Side-chain changes in a minibinder against a cadherin-like domain

An isoleucine on the face of a strand, its hydrophobic side chain within reach of two binder helices, was the most distinctive residue of this site. It belonged to a cadherin-like domain-containing protein from Pseudomonadota, the target of a helical minibinder of 77 residues. All structures and outcomes here came from computational prediction, and none was confirmed by experiment.

Target sequence: MIPRTLSIDVTPVDDAFSDANEVLSTAEDTPLGGNVLTGTSSVDGAVNVTQFSVAGDLTVYNAGDTASIAGIGTLRIDANGDFSFIPTANYNGAVPVVTYTLSDGSSTDTSTLSIEVTPVDDAFSDANEV

Starting binder sequence: SNLAEAKRLFRAASQAFHSDPEEAIRLLERAARLAGRRDKLFVLNVYMILVLNYLLQGDDEKAREYRRIIREIRDSD

Structure prediction before any mutation:
Amino acid sequence: MIPRTLSIDVTPVDDAFSDANEVLSTAEDTPLGGNVLTGTSSVDGAVNVTQFSVAGDLTVYNAGDTASIAGIGTLRIDANGDFSFIPTANYNGAVPVVTYTLSDGSSTDTSTLSIEVTPVDDAFSDANEV
Amino acid sequence: SNLAEAKRLFRAASQAFHSDPEEAIRLLERAARLAGRRDKLFVLNVYMILVLNYLLQGDDEKAREYRRIIREIRDSD
Repeated sequence: MIPRTLSIDVTPVDDAFSDANEVLSTAEDTPLGGNVLTGTSSVDGAVNVTQFSVAGDLTVYNAGDTASIAGIGTLRIDANGDFSFIPTANYNGAVPVVTYTLSDGSSTDTSTLSIEVTPVDDAFSDANEV
Repeated sequence: SNLAEAKRLFRAASQAFHSDPEEAIRLLERAARLAGRRDKLFVLNVYMILVLNYLLQGDDEKAREYRRIIREIRDSD
């Protein structure tokens, strides 16, 4: 099945060599949900996530696995690009950079997901909610 | 409106997320139900959070249930 995002997006978007990697934010204590393939396109067809890793953690997670980032939070990225992040109580600051692998069946590429957890005063910002 | 209330419930769930996880889950489920078709992306994102929450609690059956619901919502387009 071809994701609708591939049929809509004809502009250049993020790749492993681009400054336009995804940077997202959520307020302290606020879970974040979204999709890492939003704005991503491939001329080779439908794109899925196969694996991801977290900077400082040697584990390579399969898409659908849950990564526990000590002292920071918990992250999951599914094959269709859906992700969720639950910060540890009262944490604020950067989440270690997440690198995920994309595949369209013919080729693979990598991209990054950067999450910033902002202090409590920003807990209700609509810009941080999915 | 129902969407505004849904987003208020999401914020309340965030406040309760660590101190009262069961209440946070109930608030998230209500938020998704109230938003309904008004903001499909919001509903999907809330359900993704619920999947992770149930996995952390060790309730794999509930996590699979919410993953199935996410698929059903997407397939209904």

In the starting design, the isoleucine, target I86, touched binder F17 from helix 1 and binder L52 from helix 3. Helix 1 lay against the target loops that carry D29 to P31 and T88 to A89. Helix 3 crossed the strands, from target G33 to T74 and R76, and helix 4 brought two arginines near the target's charged residues. Each step altered the best design so far, called the incumbent, and was judged against it.

Step 1. N45S, in helix 3, made predicted binding much weaker. Binder N45 had rested against target G33 and formed a hydrogen bond to its backbone, whereas the serine variant could not be placed on the target with confidence. Glycine leaves its backbone accessible to a polar partner, and serine was probably too short to reach it as the asparagine amide did. The starting design remained the incumbent.

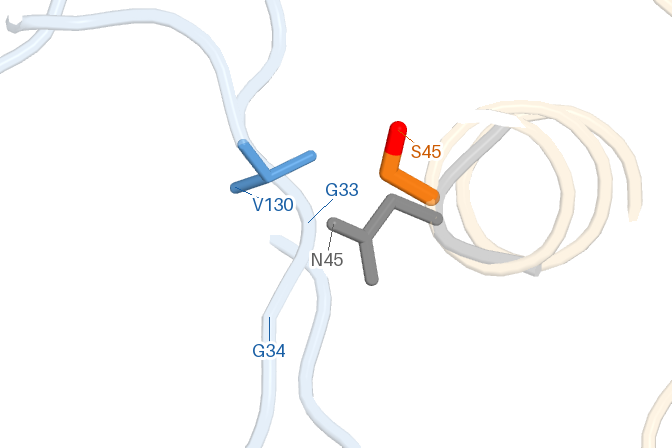
N45S near target G33 and G34, with the variant laid onto the earlier design's pose, the old side chain in gray, the new one in orange and target residues in blue. Each close-up shows one of several predicted models, with close polar atoms joined by dashes; the text goes by what most predictions agree on, which may be fewer bonds.

Step 2. With M48R, one turn further along helix 3, predicted affinity rose sharply. The methionine had lain against target G34 and D82, with a hydrogen bond from its backbone to target S84. Arginine kept all of this and added a salt bridge to D82 and a hydrogen bond to the backbone of G34. Its long stem apparently did the methionine's packing, while its charged tip suited the polar surroundings. Binder H18 lost its hydrogen bond to target A89 and binder L52 lost contact with target T66, but the balance favored the change, and it was carried forward.

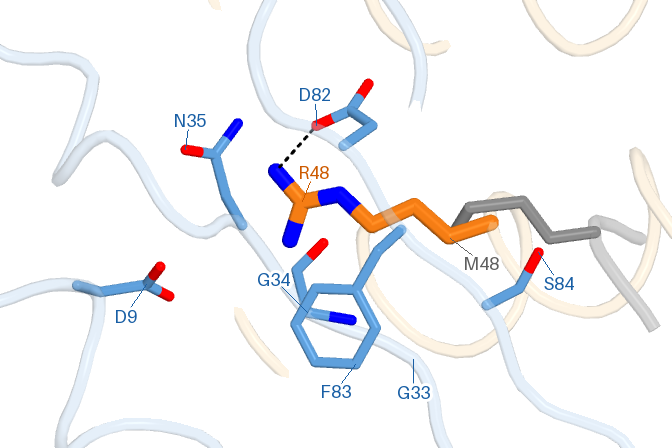
M48R among target G33, G34, N35, D82 and S84.

Step 3. The F10M variant, changed in helix 1, was expected to be a weaker binder. The phenylalanine ring had leaned on target T30, but methionine found no lasting partner. Nearby, binder S14 gained a hydrogen bond to the backbone of target D29, while binder F17 and H18 lost their packing against target P31 and D29, respectively. A rigid ring may have seated the helix on this loop better than a flexible chain could. F10 was retained.

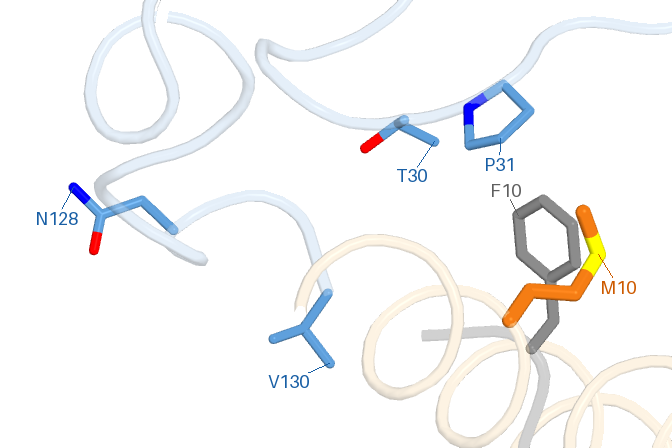
F10M beside target T30 and P31.

Step 4. Predicted affinity fell steeply with F17M+H18E+L52Y, and the incumbent stood. Binder F17 had touched target P31 and I86, binder H18 had fitted against target D29, T88 and A89 while bonding to the backbone of P87, and binder L52 had covered target T74, S84 and I86. The variant had no reliable binding arrangement. Glutamate may have been repelled by D29, tyrosine may have crowded the strands, or the ring at position 17 may have been missed. Because the changes came together, none could be singled out.

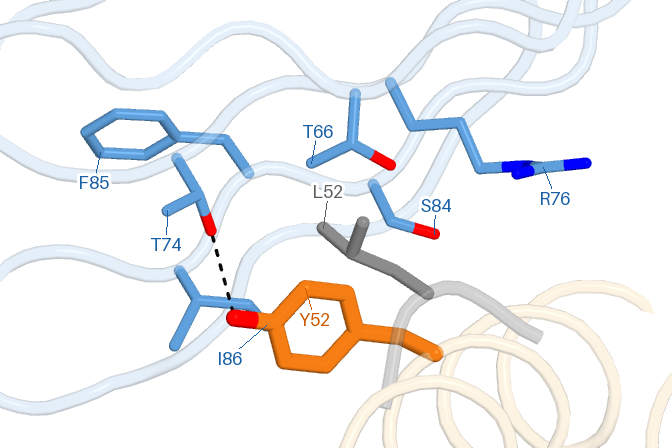
L52Y, one of the changes in this step, with target T74, R76, S84 and I86.

Step 5. R48P weakened predicted binding. Proline still touched target D82 and kept the backbone hydrogen bond to target S84, but the salt bridge and the contacts with target G34 disappeared. Binder N45 also lost its hydrogen bond to target G33. Proline has neither a charged tip nor a backbone amide hydrogen, so it plausibly cost both the arginine's polar interactions and some local helix geometry. The incumbent kept R48.

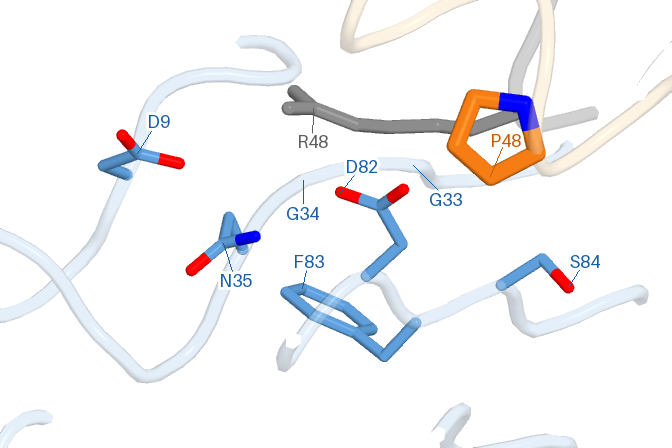
R48P with target G33, G34, D82 and S84 around it.

Step 6. R11A+F17W+N53L gave stronger predicted binding and became the incumbent. Binder position 11 had no persistent contact with the target as either arginine or alanine. At position 17, tryptophan stayed against target I86 but lacked the phenylalanine's contact with target P31. In helix 3, N53 had only grazed I86, and leucine now packed against it. Better hydrophobic cover for the isoleucine was a reasonable explanation, although the step did not separate the contributions of the three changes.

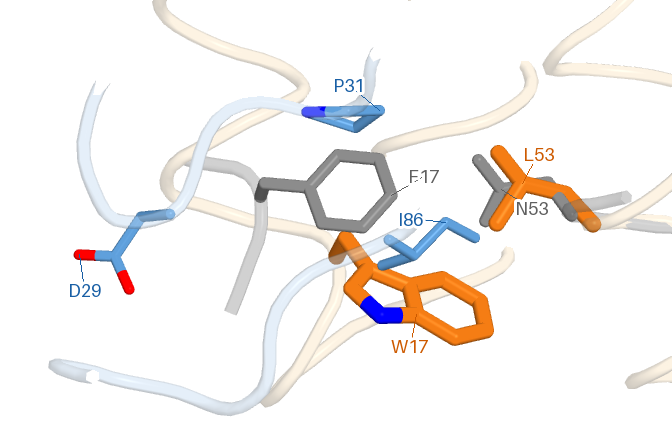
F17W and N53L with target D29, P31 and I86.

Step 7. R48H was expected to produce a much weaker binder, and it was set aside. In the incumbent, the arginine lay along target G33, G34 and D82, bonding to the G34 backbone and pairing with the D82 carboxylate. With histidine, the modelled complex became uncertain. Histidine is shorter and mostly uncharged at neutral pH, so it probably could not span these partners. Lost charge alone was an incomplete explanation, since methionine and proline had both allowed a defined complex in earlier designs.

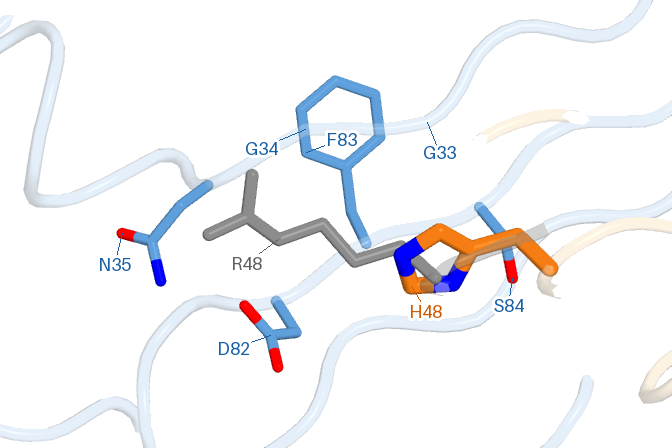
R48H facing target G33, G34, D82 and S84.

Step 8. After Q15F, in helix 1, predicted affinity fell a long way. Neither glutamine nor phenylalanine made a stable contact with the target, but binder F10 lost its packing against target T30. That loss echoed step 3 and suggested an indirect disturbance of helix 1, though the contacts did not account for the size of the fall. Q15 stayed.

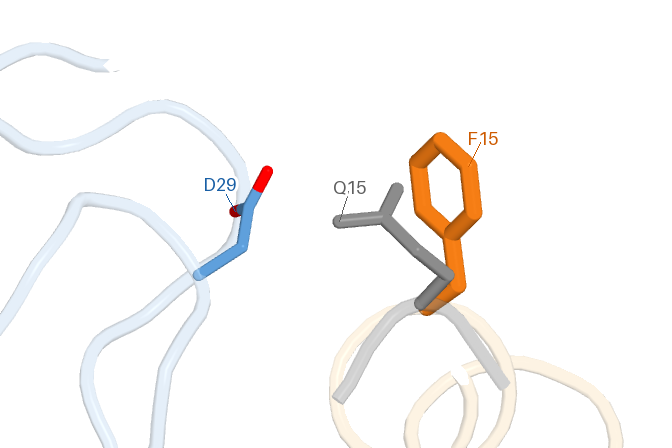
Q15F and target D29.

Step 9. L53Y raised predicted affinity, and this variant took over as incumbent. Tyrosine packed against target I86, as leucine had, and no contact was gained or lost elsewhere. Its broad ring may have covered the branched isoleucine more fully, but the contacts alone did not explain the gain. Unlike step 6, this comparison isolated position 53, so the preference for tyrosine over leucine could be assigned to it.

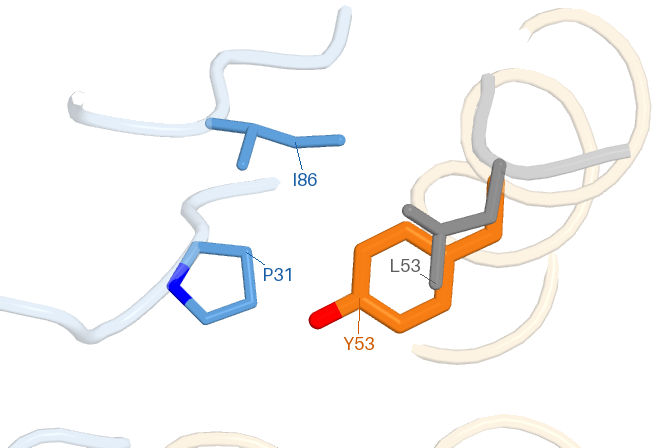
L53Y next to target P31 and I86.

Step 10. Predicted binding was far weaker for H18Q+L52A+R74A, which yielded no trustworthy placement on the target. Binder H18 had bonded to the backbone of target P87 and A89, binder L52 had sat among target T74, R76, S84 and I86, and binder R74 had formed a salt bridge with target D82. Alanine could supply neither the leucine's bulk nor the arginine's charge, and glutamine may not have matched the histidine's geometry. With three helices altered at once, the share of each change remained unknown. None was kept.

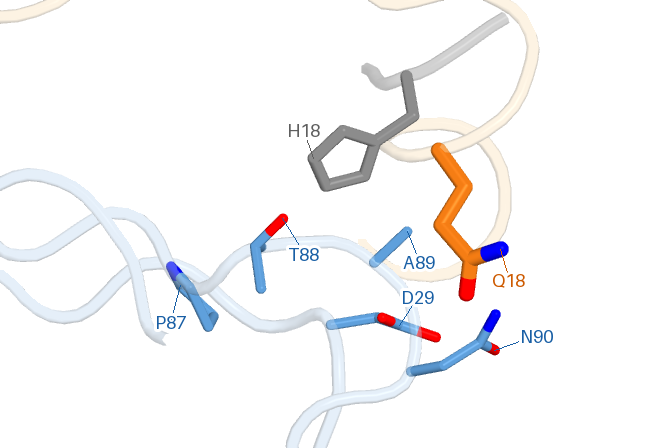
H18Q, one of the changes in this step, near target D29, P87, T88 and A89.

Step 11. A11S+V51A+R67V brought a large fall in predicted affinity. Binder A11 had made no steady contact, but binder V51 had packed against target R76. Binder R67, in helix 4, had sat close to the like charge of R76 while forming a salt bridge with target D78. The variant could not be positioned reliably. Any relief from repulsion may have been outweighed by losing the salt bridge and the valine's packing, although the changes were not tested separately. The incumbent was unchanged.

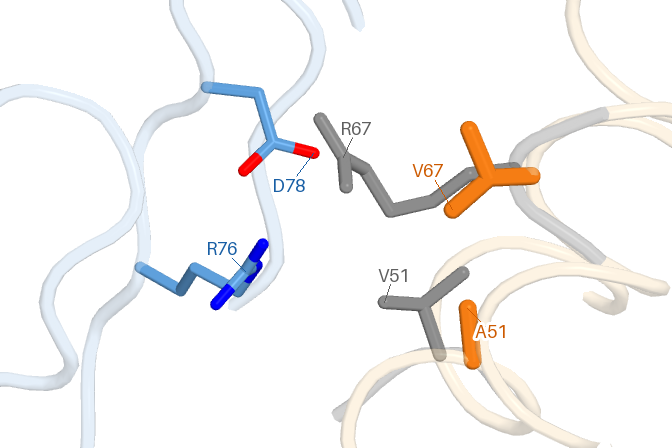
R67V and V51A near target R76 and D78, with the variant laid onto the earlier design's pose.

Step 12. L56I, in helix 3, left predicted binding much weaker and was dropped. Isoleucine touched target T74 just as leucine had, and binder S14, W17 and L52 even gained contacts with target T30, P31 and F85, respectively. The contacts therefore did not explain the result. Isoleucine branches closer to the backbone and is somewhat less favorable in a helix, so the shape of the side chain may have mattered.

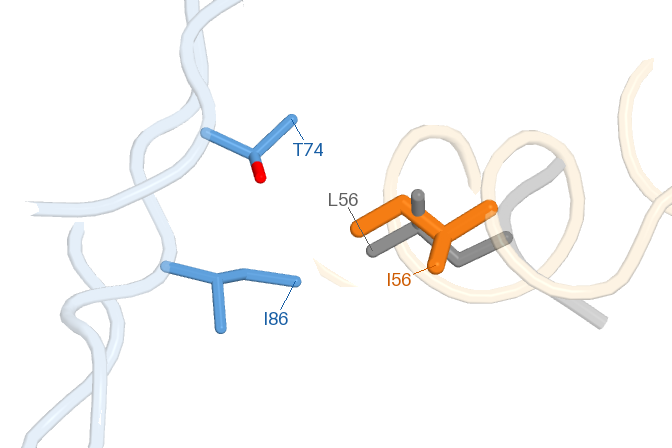
L56I with target T74 and I86.

Step 13. The L44M variant was expected to be a far weaker binder. Neither side chain at this helix 3 position engaged the target consistently, yet the interface shifted. Binder V51 lost target R76 and binder Y53 lost target I86. In helix 1, S14 and W17 gained packing against target T30 and P31, and H18 gained a hydrogen bond to target D29. L44 may have helped set how the helices sat on the target, with the new loop contacts a poor exchange for those on the strands. The leucine was retained.

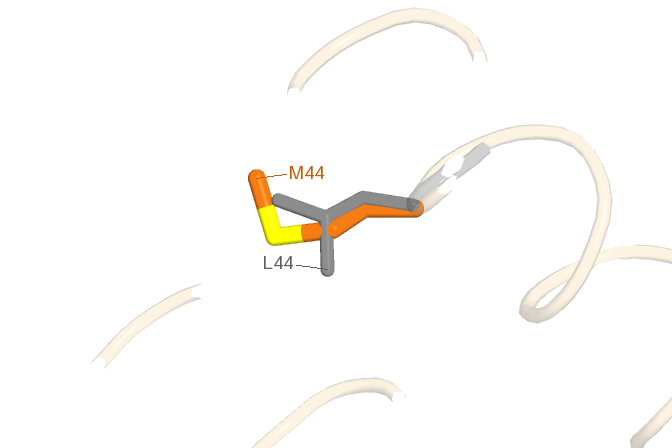
L44M, with no target residue close enough to be drawn.

Step 14. Predicted affinity dropped sharply with Y53R. Tyrosine had rested on target I86, whereas arginine only brushed it, and a new contact between binder W17 and target P31 did not compensate. An isoleucine offers nothing for a charged group to pair with. Across the variants at position 53, leucine and tyrosine packed against I86 while asparagine and arginine hardly did, which suggested a need for a substantial nonpolar surface. Y53 remained in place.

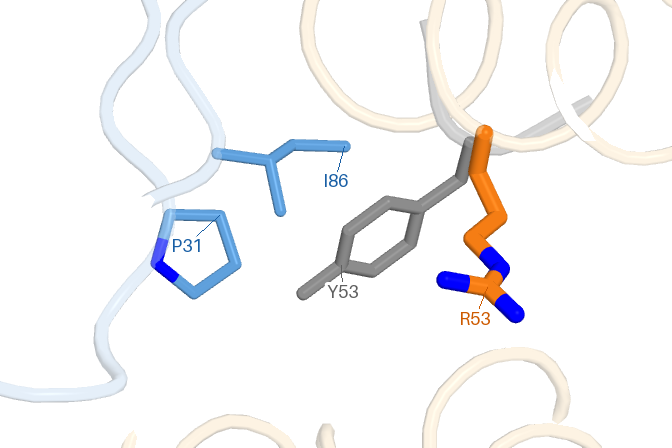
Y53R beside target P31 and I86.

Step 15. L56F made for much weaker predicted binding. The leucine had met target T74, but with phenylalanine no dependable complex emerged. The ring may have been too large or too rigid for the available space. Taken with step 12, this suggested that hydrophobicity alone was insufficient at position 56, and the incumbent kept its leucine.

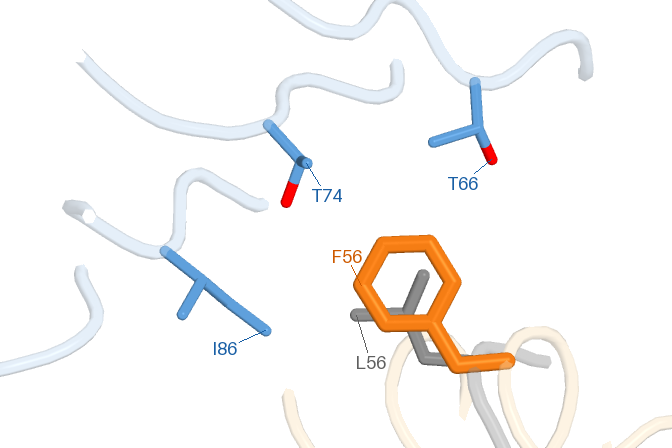
L56F near target T66, T74 and I86.

Step 16. With L52E, the design was expected to be a much weaker binder. Binder L52 had occupied the middle of the strand surface, touching target T74, R76, S84 and I86, and the glutamate variant had no well-defined position on the target. Although R76 offered a possible charge partner, burying a carboxylate beside I86 probably cost more in lost hydration and packing than such a pairing could return. The change was not adopted.

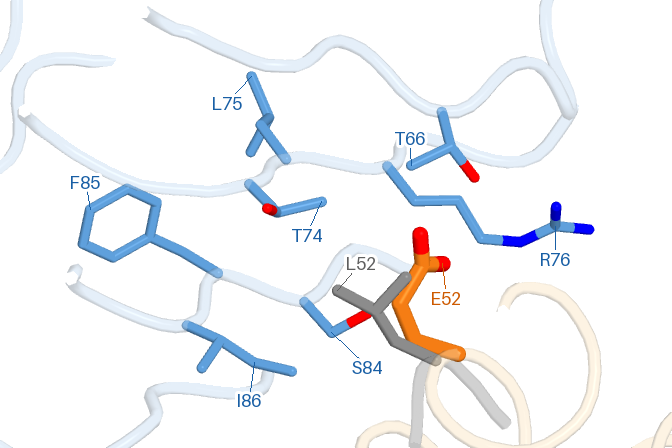
L52E among target T74, R76, S84 and I86, with the variant laid onto the earlier design's pose.

Step 17. L55V, in helix 3, lowered predicted affinity greatly. Leucine had packed against target R76, while the shorter valine only skimmed R76 and T66. Binder Y53 also came away from target I86, as binder S14, W17 and H18 picked up contacts with target T30, P31 and D29. As in step 13, the binder seemed to have shifted toward the loop at the expense of the strands, here perhaps because valine lacked the necessary reach. The incumbent held.

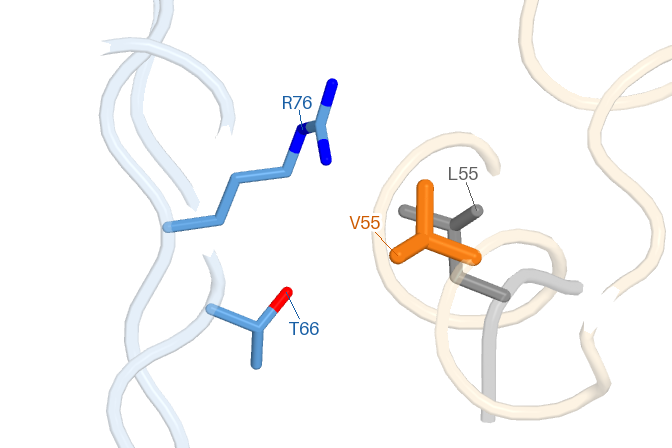
L55V with target T66 and R76.

The best design overall was the incumbent from step 9, which differed from the start by R11A+F17W+M48R+N53Y. Its predicted binding was much stronger than that of the starting design, and its interface was modelled with confidence.

Final binder sequence: SNLAEAKRLFAAASQAWHSDPEEAIRLLERAARLAGRRDKLFVLNVYRILVLYYLLQGDDEKAREYRRIIREIRDSD

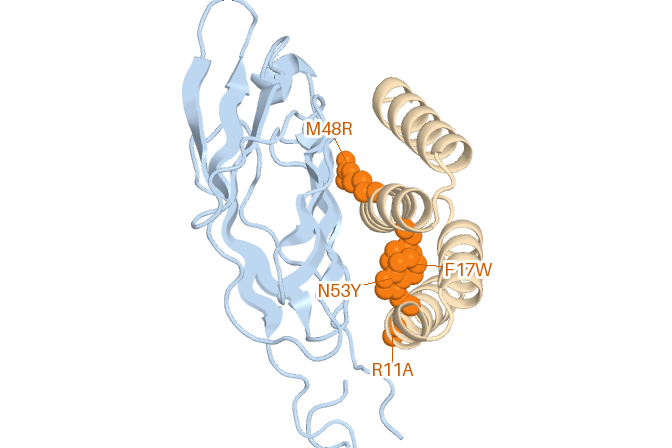
The whole final complex, with the target in pale blue, the binder in pale orange and the side chains that differ from the start as orange spheres.

The predictions favored a binder whose helix 3 matched two kinds of target surface. On the polar side, they preferred arginine at position 48, which reached both target D82 and the G34 backbone, and asparagine at position 45, which bonded to the backbone of target G33. Across target T74, R76 and I86, they preferred closely fitted hydrophobic side chains, with leucine at binder positions 52, 55 and 56 and tyrosine at 53. Binder I49, against target P31 to G33, also belonged to this face but was never varied.

Around that core, the predictions favored phenylalanine at binder position 10, against target T30 and P31. The best design also kept binder H18 on the backbone of target P87 and A89, binder V51 against target R76, and binder R67 and R74 paired with target D78 and D82, though these were tested only in combinations. The same caution applied to binder A11 and W17, neither of which held a steady contact in the final complex.

The predictions argued against charged residues facing target I86, shorter side chains at binder positions 45 and 55, proline or histidine at 48, and isoleucine or phenylalanine at 56. They also disfavored Q15F and L44M, although neither position held a steady contact with the target. Extra contacts with the target loop from D29 to P31 did not rescue predicted affinity in any variant that loosened helix 3 from the strands.